Student: The target is Fic (filamentation induced by cAMP protein) from Desulfitobacteriaceae, possibly a single domain of it: MSKIRSILDQQYPHFDHEKYPTVYEKAAMLWYFLTKNHCFVDGNKRVGFYAASILLKINGYSDNVDDDEAYAKAIQISCSQLTGKALDTYILELSHWLKERFPK

The starting nanobody, numbered sequentially along its chain, is: QVQLQESGGGLVQAGGSLRLSCAVSGSTVSDFFIDWYRQAPGKQRELVASLFTDGSTFYADSVKGRFTITRDNAKNTVYLQMNSLKPEDTAVYYCHAFTRPDDDYGTLLRYWGQGTQVTVSS

The predicted pose of the binder on its target:
Amino acid sequence: MSKIRSILDQQYPHFDHEKYPTVYEKAAMLWYFLTKNHCFVDGNKRVGFYAASILLKINGYSDNVDDDEAYAKAIQISCSQLTGKALDTYILELSHWLKERFPK
Amino acid sequence: QVQLQESGGGLVQAGGSLRLSCAVSGSTVSDFFIDWYRQAPGKQRELVASLFTDGSTFYADSVKGRFTITRDNAKNTVYLQMNSLKPEDTAVYYCHAFTRPDDDYGTLLRYWGQGTQVTVSS
């Protein structure tokens, strides 16, 4: 948990740790916002997922994810224009998606 | 008790069309994010299409231009129109829905249908 907080604080200094308390929620936030931040303007839509995956793996979670499935999810994120409650709802769902694929 | 019921699957020749339905009971369909997933034998479940609460739609590259997701609020149902079907579209198709209650900020409500078989013959 503390490694996740440190990485998120470096990337997003004002990240609301109380709003997304679990490791999976923090990884979902990282995935979503790295994908949205346009710093990956080229065709590399997988970088956000790889960052979230690394974050989970250094905190002791297993990796059991099909790359094509992760890519399809990244496309969904890339095309979304979510704000407010809808964004929070999607982040929570993304955290459940990660939990199913990164068991401890 | 929210429940999702898929229907509209079946056997169809390549190049044909089917329309899948996901009927929602126990709640209002427009409150949910709706996904269609599919799973072919020996493969992992894959995301096919999504309809977000803001009206945004998303399609996997393999179905883009052939599949269309829509919602009929009066019938409380989401549809997946599948045109120009190919044998590789053969799978069980699952409706998935999620939402967050207005009065329970930290809760995510998630539901899966039982699936409907689509078989596309060459």
């Amino acid at each position: 948990m503390s490694k996740i907080r440190s990485i998120l604080d470096q990337q997003y200094p004002h990240f609301d740790h109380e709003k997304y308390p679990t490791v999976y929620e923090k990884a979902a936030m990282l995935w979503y916002f790295l994908t949205k931040n346009h710093c990956f303007v080229d065709g590399n839509k997988r970088v956000g997922f790889y960052a979230a995956s690394i974050l989970l793996k250094i905190n002791g979670y297993s990796d059991n994810v099909d790359d094509d499935e992760a890519y399809a999810k990244a496309i969904q994120i890339s095309c979304s224009q979510l704000t407010g409650k809808a964004l929070d709802t999607y982040i929570l769902e993304l955290s459940h998606w990660l939990k199913e694929r990164f068991p401890k | 008790q929210v429940q999702l019921q898929e229907s509209g699957g079946g056997l169809v020749q390549a190049g044909g069309s089917l329309r899948l339905s996901c009927a929602v009971s126990g709640s209002t369909v427009s409150d949910f994010f709706i996904d269609w997933y599919r799973q072919a034998p020996g493969k992992q479940r894959e995301l096919v299409a999504s309809l977000f609460t803001d009206g945004s739609t998303f399609y996997a590259d393999s179905v883009k231009g052939r599949f269309t997701i829509t919602r009929d609020n009066a019938k409380n149902t989401v549809y997946l129109q599948m045109n120009s079907l190919k044998p590789e579209d053969t799978a069980v198709y699952y409706c998935h829905a999620f939402t967050r209650p207005d009065d329970d900020y930290g809760t995510l409500l998630r539901y899966w249908g039982q699936g409907t078989q689509v078989t596309v013959s060459s």

Tutor: Every structure here is computed, and every effect on binding reflects how a prediction model scores the interface, not a measurement.

Student: What do R100Y and D102T do in the binder's CDR3?

Tutor: The design is predicted to bind worse. R100 makes a backbone hydrogen bond to the target's K85, lies against K85 and T89 and forms a salt bridge with D88, while D102 pairs with K85. With both charges gone, the nanobody docks differently: Y100 meets the target's V47 and Y50, and T102 grazes N44 and R46. The starting design stays.

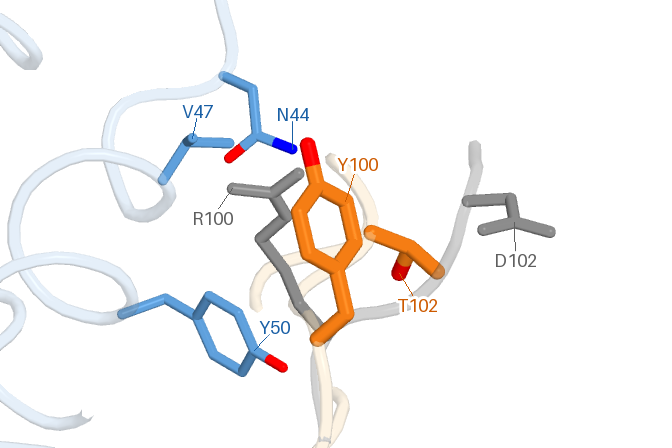
R100Y and D102T near target N44, V47 and Y50, with the old binder laid onto the new pose; old side chains are gray, new ones orange and target residues blue. Throughout, dashed lines are the polar contacts of just the one model drawn; the text follows the consensus of the predictions, so the two can differ.

Student: What about F52P in CDR2 with L108I in CDR3?

Tutor: Predicted affinity decreases sharply. F52 normally covers the target's Q76, S80, L82 and Y90, and L108 rests on helical L92, E93 and H96. The variant has no reliable placement, so its contacts can't be read. Proline removes a ring and constrains the backbone, and isoleucine branches closer to the backbone than leucine; either could be responsible.

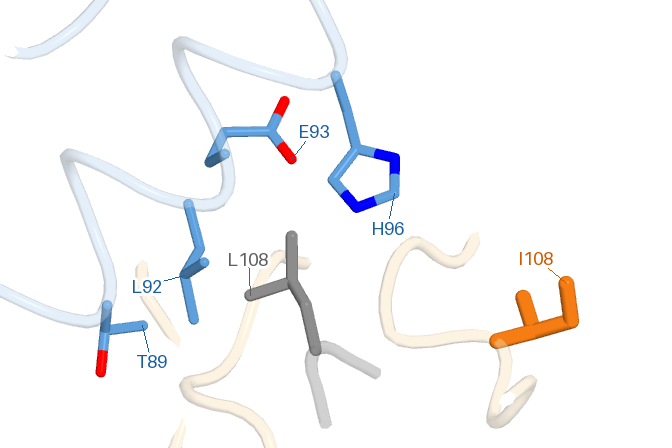
L108I beside target T89, L92, E93 and H96, with the variant laid onto the earlier pose.

Student: And Y105L with L108S?

Tutor: That is far inferior by the score, again without a dependable pose. The binder's Y105 had leaned on K19 in a target loop. Small, polar serine probably can't replace L108's nonpolar surface against L92 and H96, though the substitutions aren't separated.

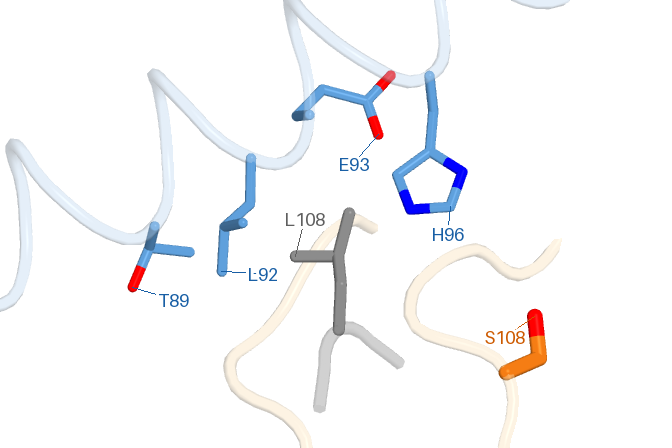
L108S near target T89, L92, E93 and H96, superimposed on the earlier pose.

Student: How do F98P and T99S fare, side by side in CDR3?

Tutor: The design is predicted to bind much worse, and its position on the target is uncertain. F98 spreads over the target's T89, Y90 and E93, whereas T99 only brushes T89. Proline seems the likelier problem, since it removes both the ring and a backbone hydrogen-bond donor.

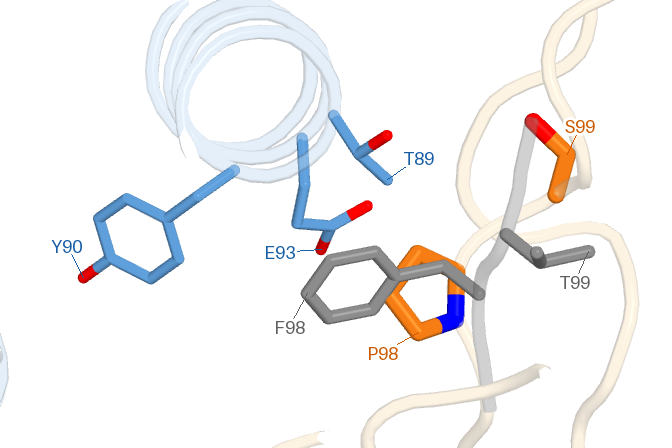
F98P and T99S with target T89, Y90 and E93, shown on the earlier pose.

Student: What happens with F52I and Y105S?

Tutor: Predicted affinity decreases. I52 keeps the target's L82 but gives up Q76, S80 and Y90, and S105 loses K19 without finding another partner. Isoleucine is still hydrophobic, but apparently lacks the ring's reach. The starting design remains the best design so far.

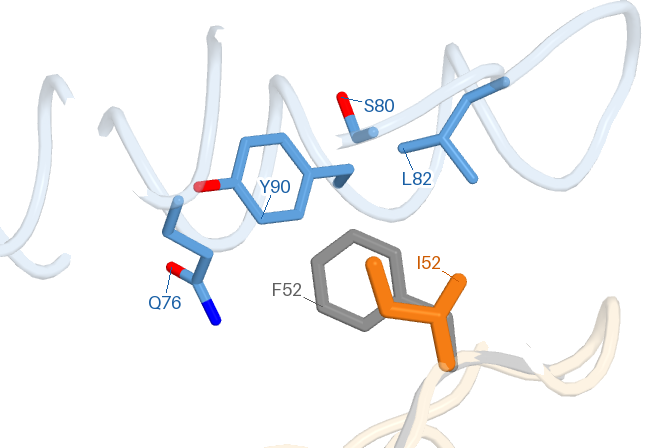
F52I among target Q76, S80, L82 and Y90.

Student: And Y105Q with G106R?

Tutor: This design is predicted to bind better. Q105 trades the packing on the target's K19 for a faint touch on L92. G106 had no stable contact, but R106 lies against P21 and forms a salt bridge with E25. That new charge pair is a plausible source of the gain, although both substitutions arrive together. Both carry forward into the best design so far.

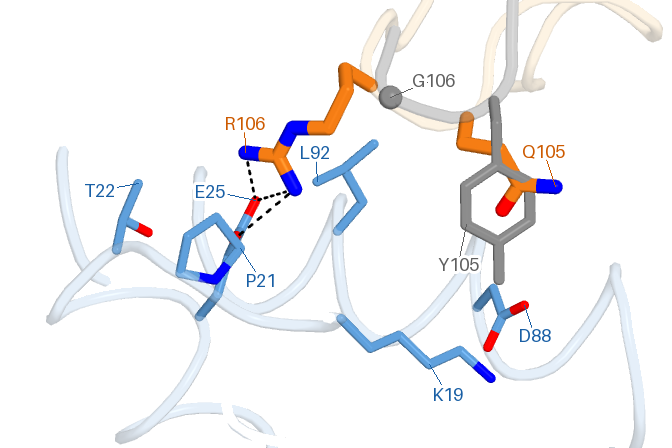
G106R and Y105Q with target K19, P21, T22, E25, D88 and L92.

Student: From there, what do R100Y and R106S do?

Tutor: Predicted affinity decreases steeply. Y100 keeps the backbone hydrogen bond to the target's K85 and packs against T89 and L92, but loses R100's packing on K85 and its hydrogen bond to T89 in this design. S106, short and uncharged, holds neither P21 nor E25. The binder's F52 also slips off Y90. The lost polar links may explain the drop.

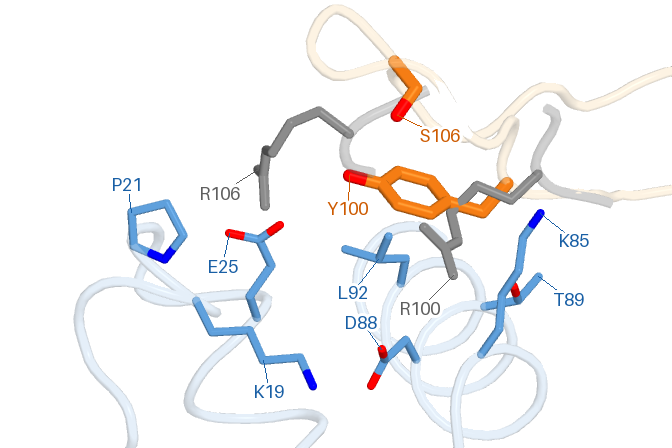
R100Y and R106S with target K19, P21, E25, K85, D88, T89 and L92.

Student: What about F52Y and D54L, both in CDR2?

Tutor: The pair is much inferior by the score. Y52 retains only the target's Q76, losing S80, L82 and Y90. D54 had skimmed Q81 and L82, and L54 makes no lasting contact. F33, in the binder's CDR1, loses Y90 too. The added hydroxyl may fit poorly here, so an aromatic ring alone may not suffice.

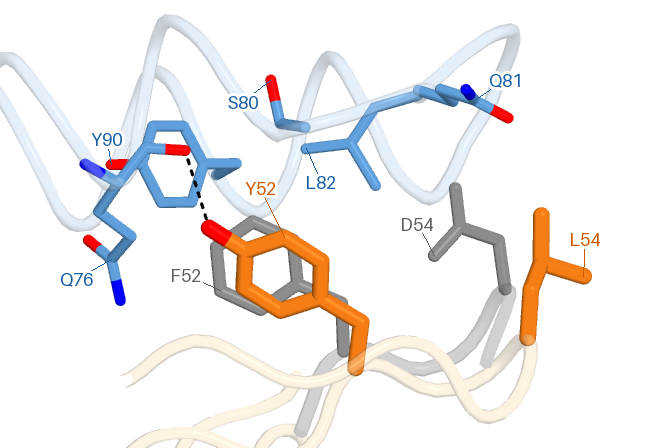
F52Y and D54L near target Q76, S80, Q81, L82 and Y90.

Student: How does S50L in CDR2 do with F98L?

Tutor: It is predicted to bind far worse, with no trustworthy docking arrangement. Leucine cannot make S50's side-chain hydrogen bond to the target's Q76, and it lacks the flat face that F98 presents to T89, Y90 and E93. Either loss could matter.

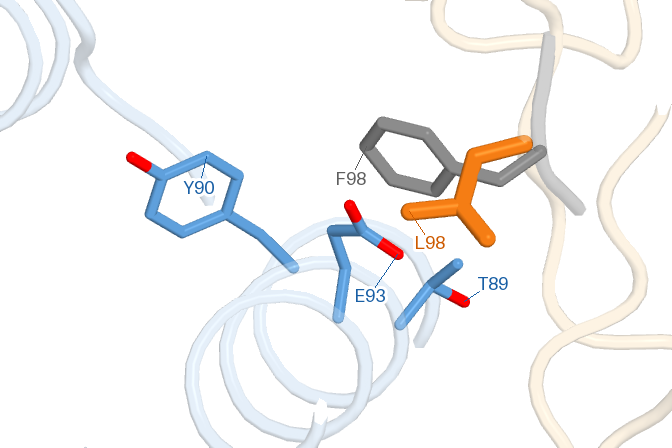
F98L against target T89, Y90 and E93, overlaid on the earlier pose.

Student: And F52T with R106K?

Tutor: Predicted affinity decreases. Like isoleucine, T52 reaches only the target's L82. K106 keeps the positive charge yet makes no steady contact with P21 or E25. That suggests arginine's length and broad charged tip matter beyond charge alone.

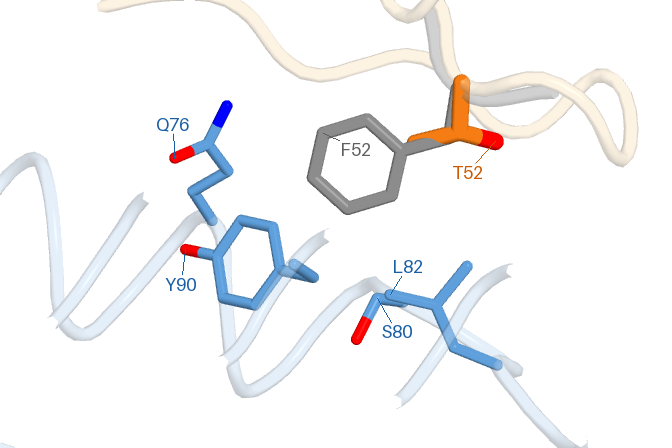
F52T beside target Q76, S80, L82 and Y90.

Student: What if two rings each gain a hydroxyl, with F33Y and F52Y?

Tutor: The design is far inferior by the score and has no convincing pose. F33 ordinarily nestles among the target's L82, A86, T89 and Y90, sharing L82 and Y90 with F52. This largely nonpolar patch may accommodate the extra polar groups poorly.

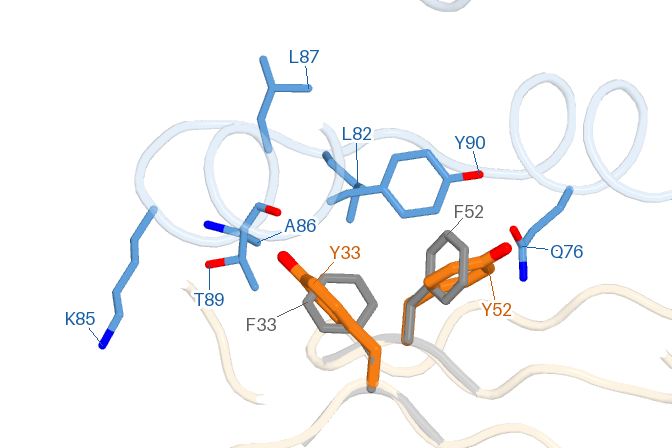
F33Y and F52Y with target Q76, L82, K85, A86, L87, T89 and Y90, placed on the earlier pose.

Student: What comes of T57L in CDR2 and F98V?

Tutor: The design is predicted to bind worse. L57 loses T57's slight contact with the target's C79, although the binder's F58 picks up C79. V98 reaches only E93, and F33 leaves L82, A86 and T89 for E93. A large ring at 98 may therefore help keep F33 in place.

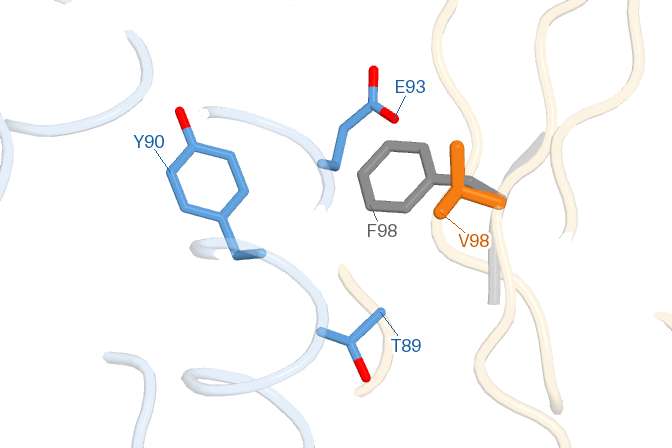
F98V near target T89, Y90 and E93.

Student: And F33Y together with F98L?

Tutor: Predicted affinity decreases greatly, and the nanobody finds no clear placement. Both original rings press on the target's T89 and Y90, so altering them together probably disturbs a shared anchor. The best design so far still carries just Y105Q and G106R.

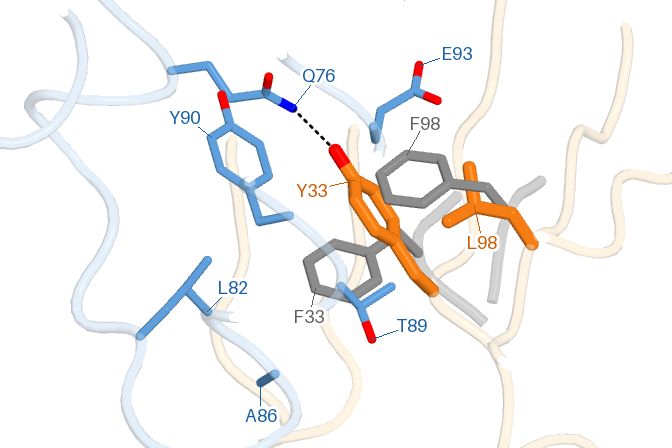
F33Y and F98L with target Q76, L82, A86, T89, Y90 and E93, set onto the earlier pose.

Student: How about F98Y and R100T?

Tutor: That design is superior by the score. Y98 preserves the packing on the target's T89, Y90 and E93. T100 no longer packs on K85 but keeps the backbone hydrogen bond to it, and both hydrogen-bonds to and packs against T89. The binder's Q105 now rests on K85, while F52 loses Y90. Compact threonine evidently supplies the polar links without arginine's charge, but the contacts don't show which substitution helps. Both are kept.

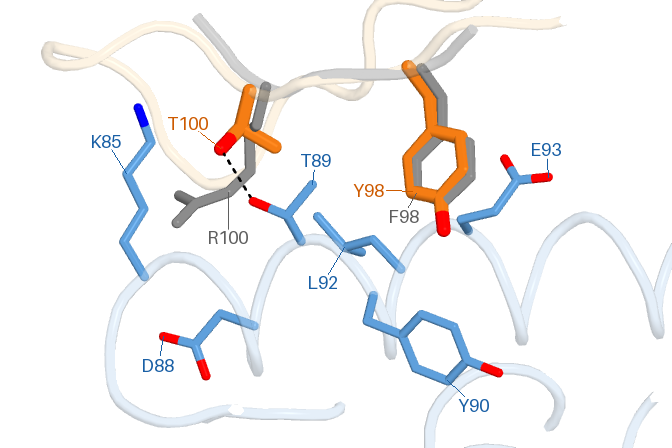
R100T and F98Y with target K85, D88, T89, Y90, L92 and E93.

Student: What do S56G in CDR2 and R110L in CDR3 do on top of that?

Tutor: Predicted affinity increases. R110's salt bridges with the target's E93 and E100 give way to L110 packing on H96. G56 drops serine's marginal contact with C79, and the binder's F52 gains C79. Exposed salt bridges compete with water and can be worth little, so nonpolar packing may be a fair trade, though glycine could also help by letting CDR2 adjust. This becomes the best design so far.

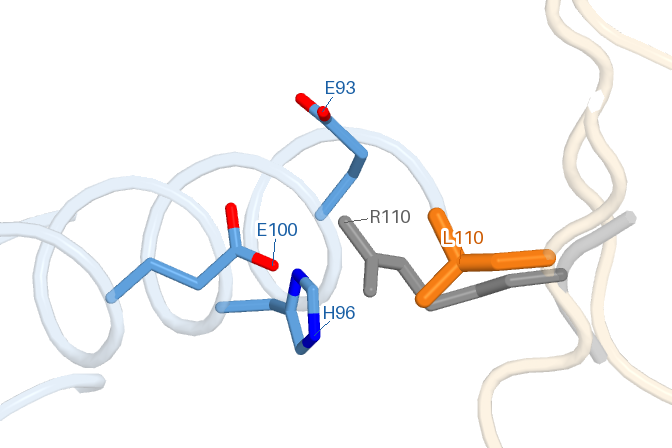
R110L beside target E93, H96 and E100.

Student: And D54G with D102N?

Tutor: The design is predicted to bind about as well as before. G54 loses only glancing contacts with the target's Q81 and L82, and N102 replaces the salt bridge to K85 with a hydrogen bond. A neutral polar partner seems adequate there. Neither substitution is carried forward.

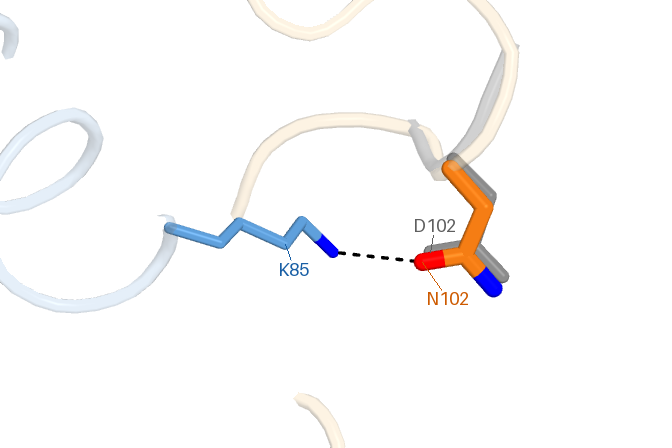
D102N next to target K85.

Student: What about F33Y with L110I?

Tutor: It is inferior by the score. Y33 keeps the target's L82, A86, T89 and Y90 and adds a hydrogen bond to A86's backbone, while I110 still meets H96. The binder's F52 loses C79, and its D35 no longer sits close to the like-charged E93. These contacts don't readily explain the decline, but an extra hydrogen bond plainly guarantees nothing.

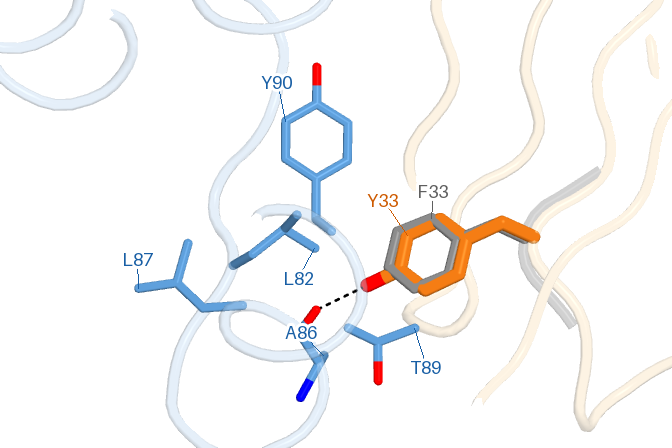
F33Y among target L82, A86, L87, T89 and Y90.

Student: How do Y98A and L110F fare?

Tutor: The design is predicted to bind much worse. F110 maintains contact with the target's H96, but A98 keeps only E93. As with valine at 98, the binder's F33 abandons L82, A86 and T89 for E93, and F52 regaining Y90 doesn't make up for it. The repeated shift points toward the missing ring at 98.

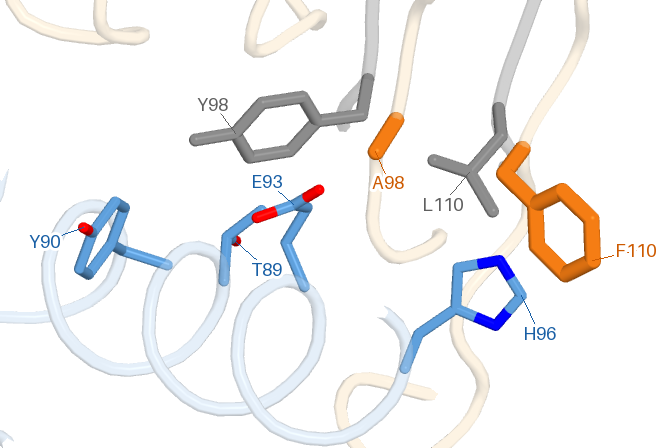
Y98A and L110F with target T89, Y90, E93 and H96.

Student: Which design is best overall?

Tutor: The one combining S56G, F98Y, R100T, Y105Q, G106R and R110L. It is predicted to bind far better than the start, with a confidently modelled interface. Its sequence is: QVQLQESGGGLVQAGGSLRLSCAVSGSTVSDFFIDWYRQAPGKQRELVASLFTDGGTFYADSVKGRFTITRDNAKNTVYLQMNSLKPEDTAVYYCHAYTTPDDDQRTLLLYWGQGTQVTVSS

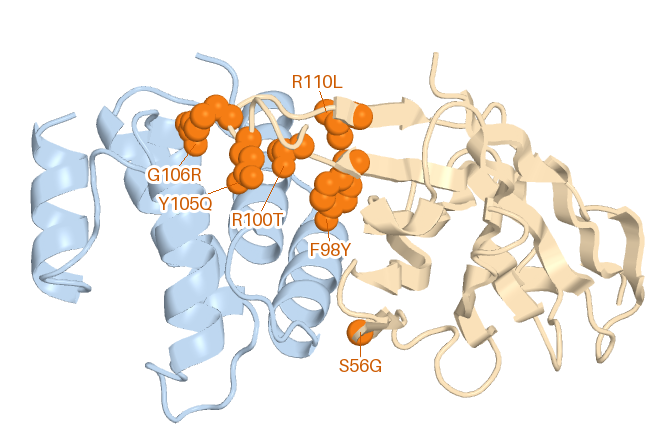
The whole final complex, with the target pale blue, the binder pale orange and side chains that differ from the start as orange spheres.

Student: So what does this target want from a binder?

Tutor: The predictions favor an aromatic core: phenylalanine at binder position 33 against the target's L82, A86, T89 and Y90, tyrosine or phenylalanine at 98 over T89, Y90 and E93, and phenylalanine at 52 across Q76, C79 and S80. The binder's F58 extends that cover to A72 and I75, while L47 packs on the target's Q76 and D35 and S50 hydrogen-bond to it.

Along CDR3, they favor threonine at 100 for the target's K85 and T89, aspartate or asparagine at 102 and glutamine at 105 beside K85, and arginine at 106, which in the final design pairs with E25 and hydrogen-bonds to K19's backbone. Leucines at 108 and 110 cover the helix around L92, E93 and H96.

They disfavor designs that shrink the rings at 52 or 98, put tyrosine at 33, 52 or 100, or replace R106 or L108, even with lysine or isoleucine respectively. Because the substitutions come in pairs, each single-position preference remains an inference.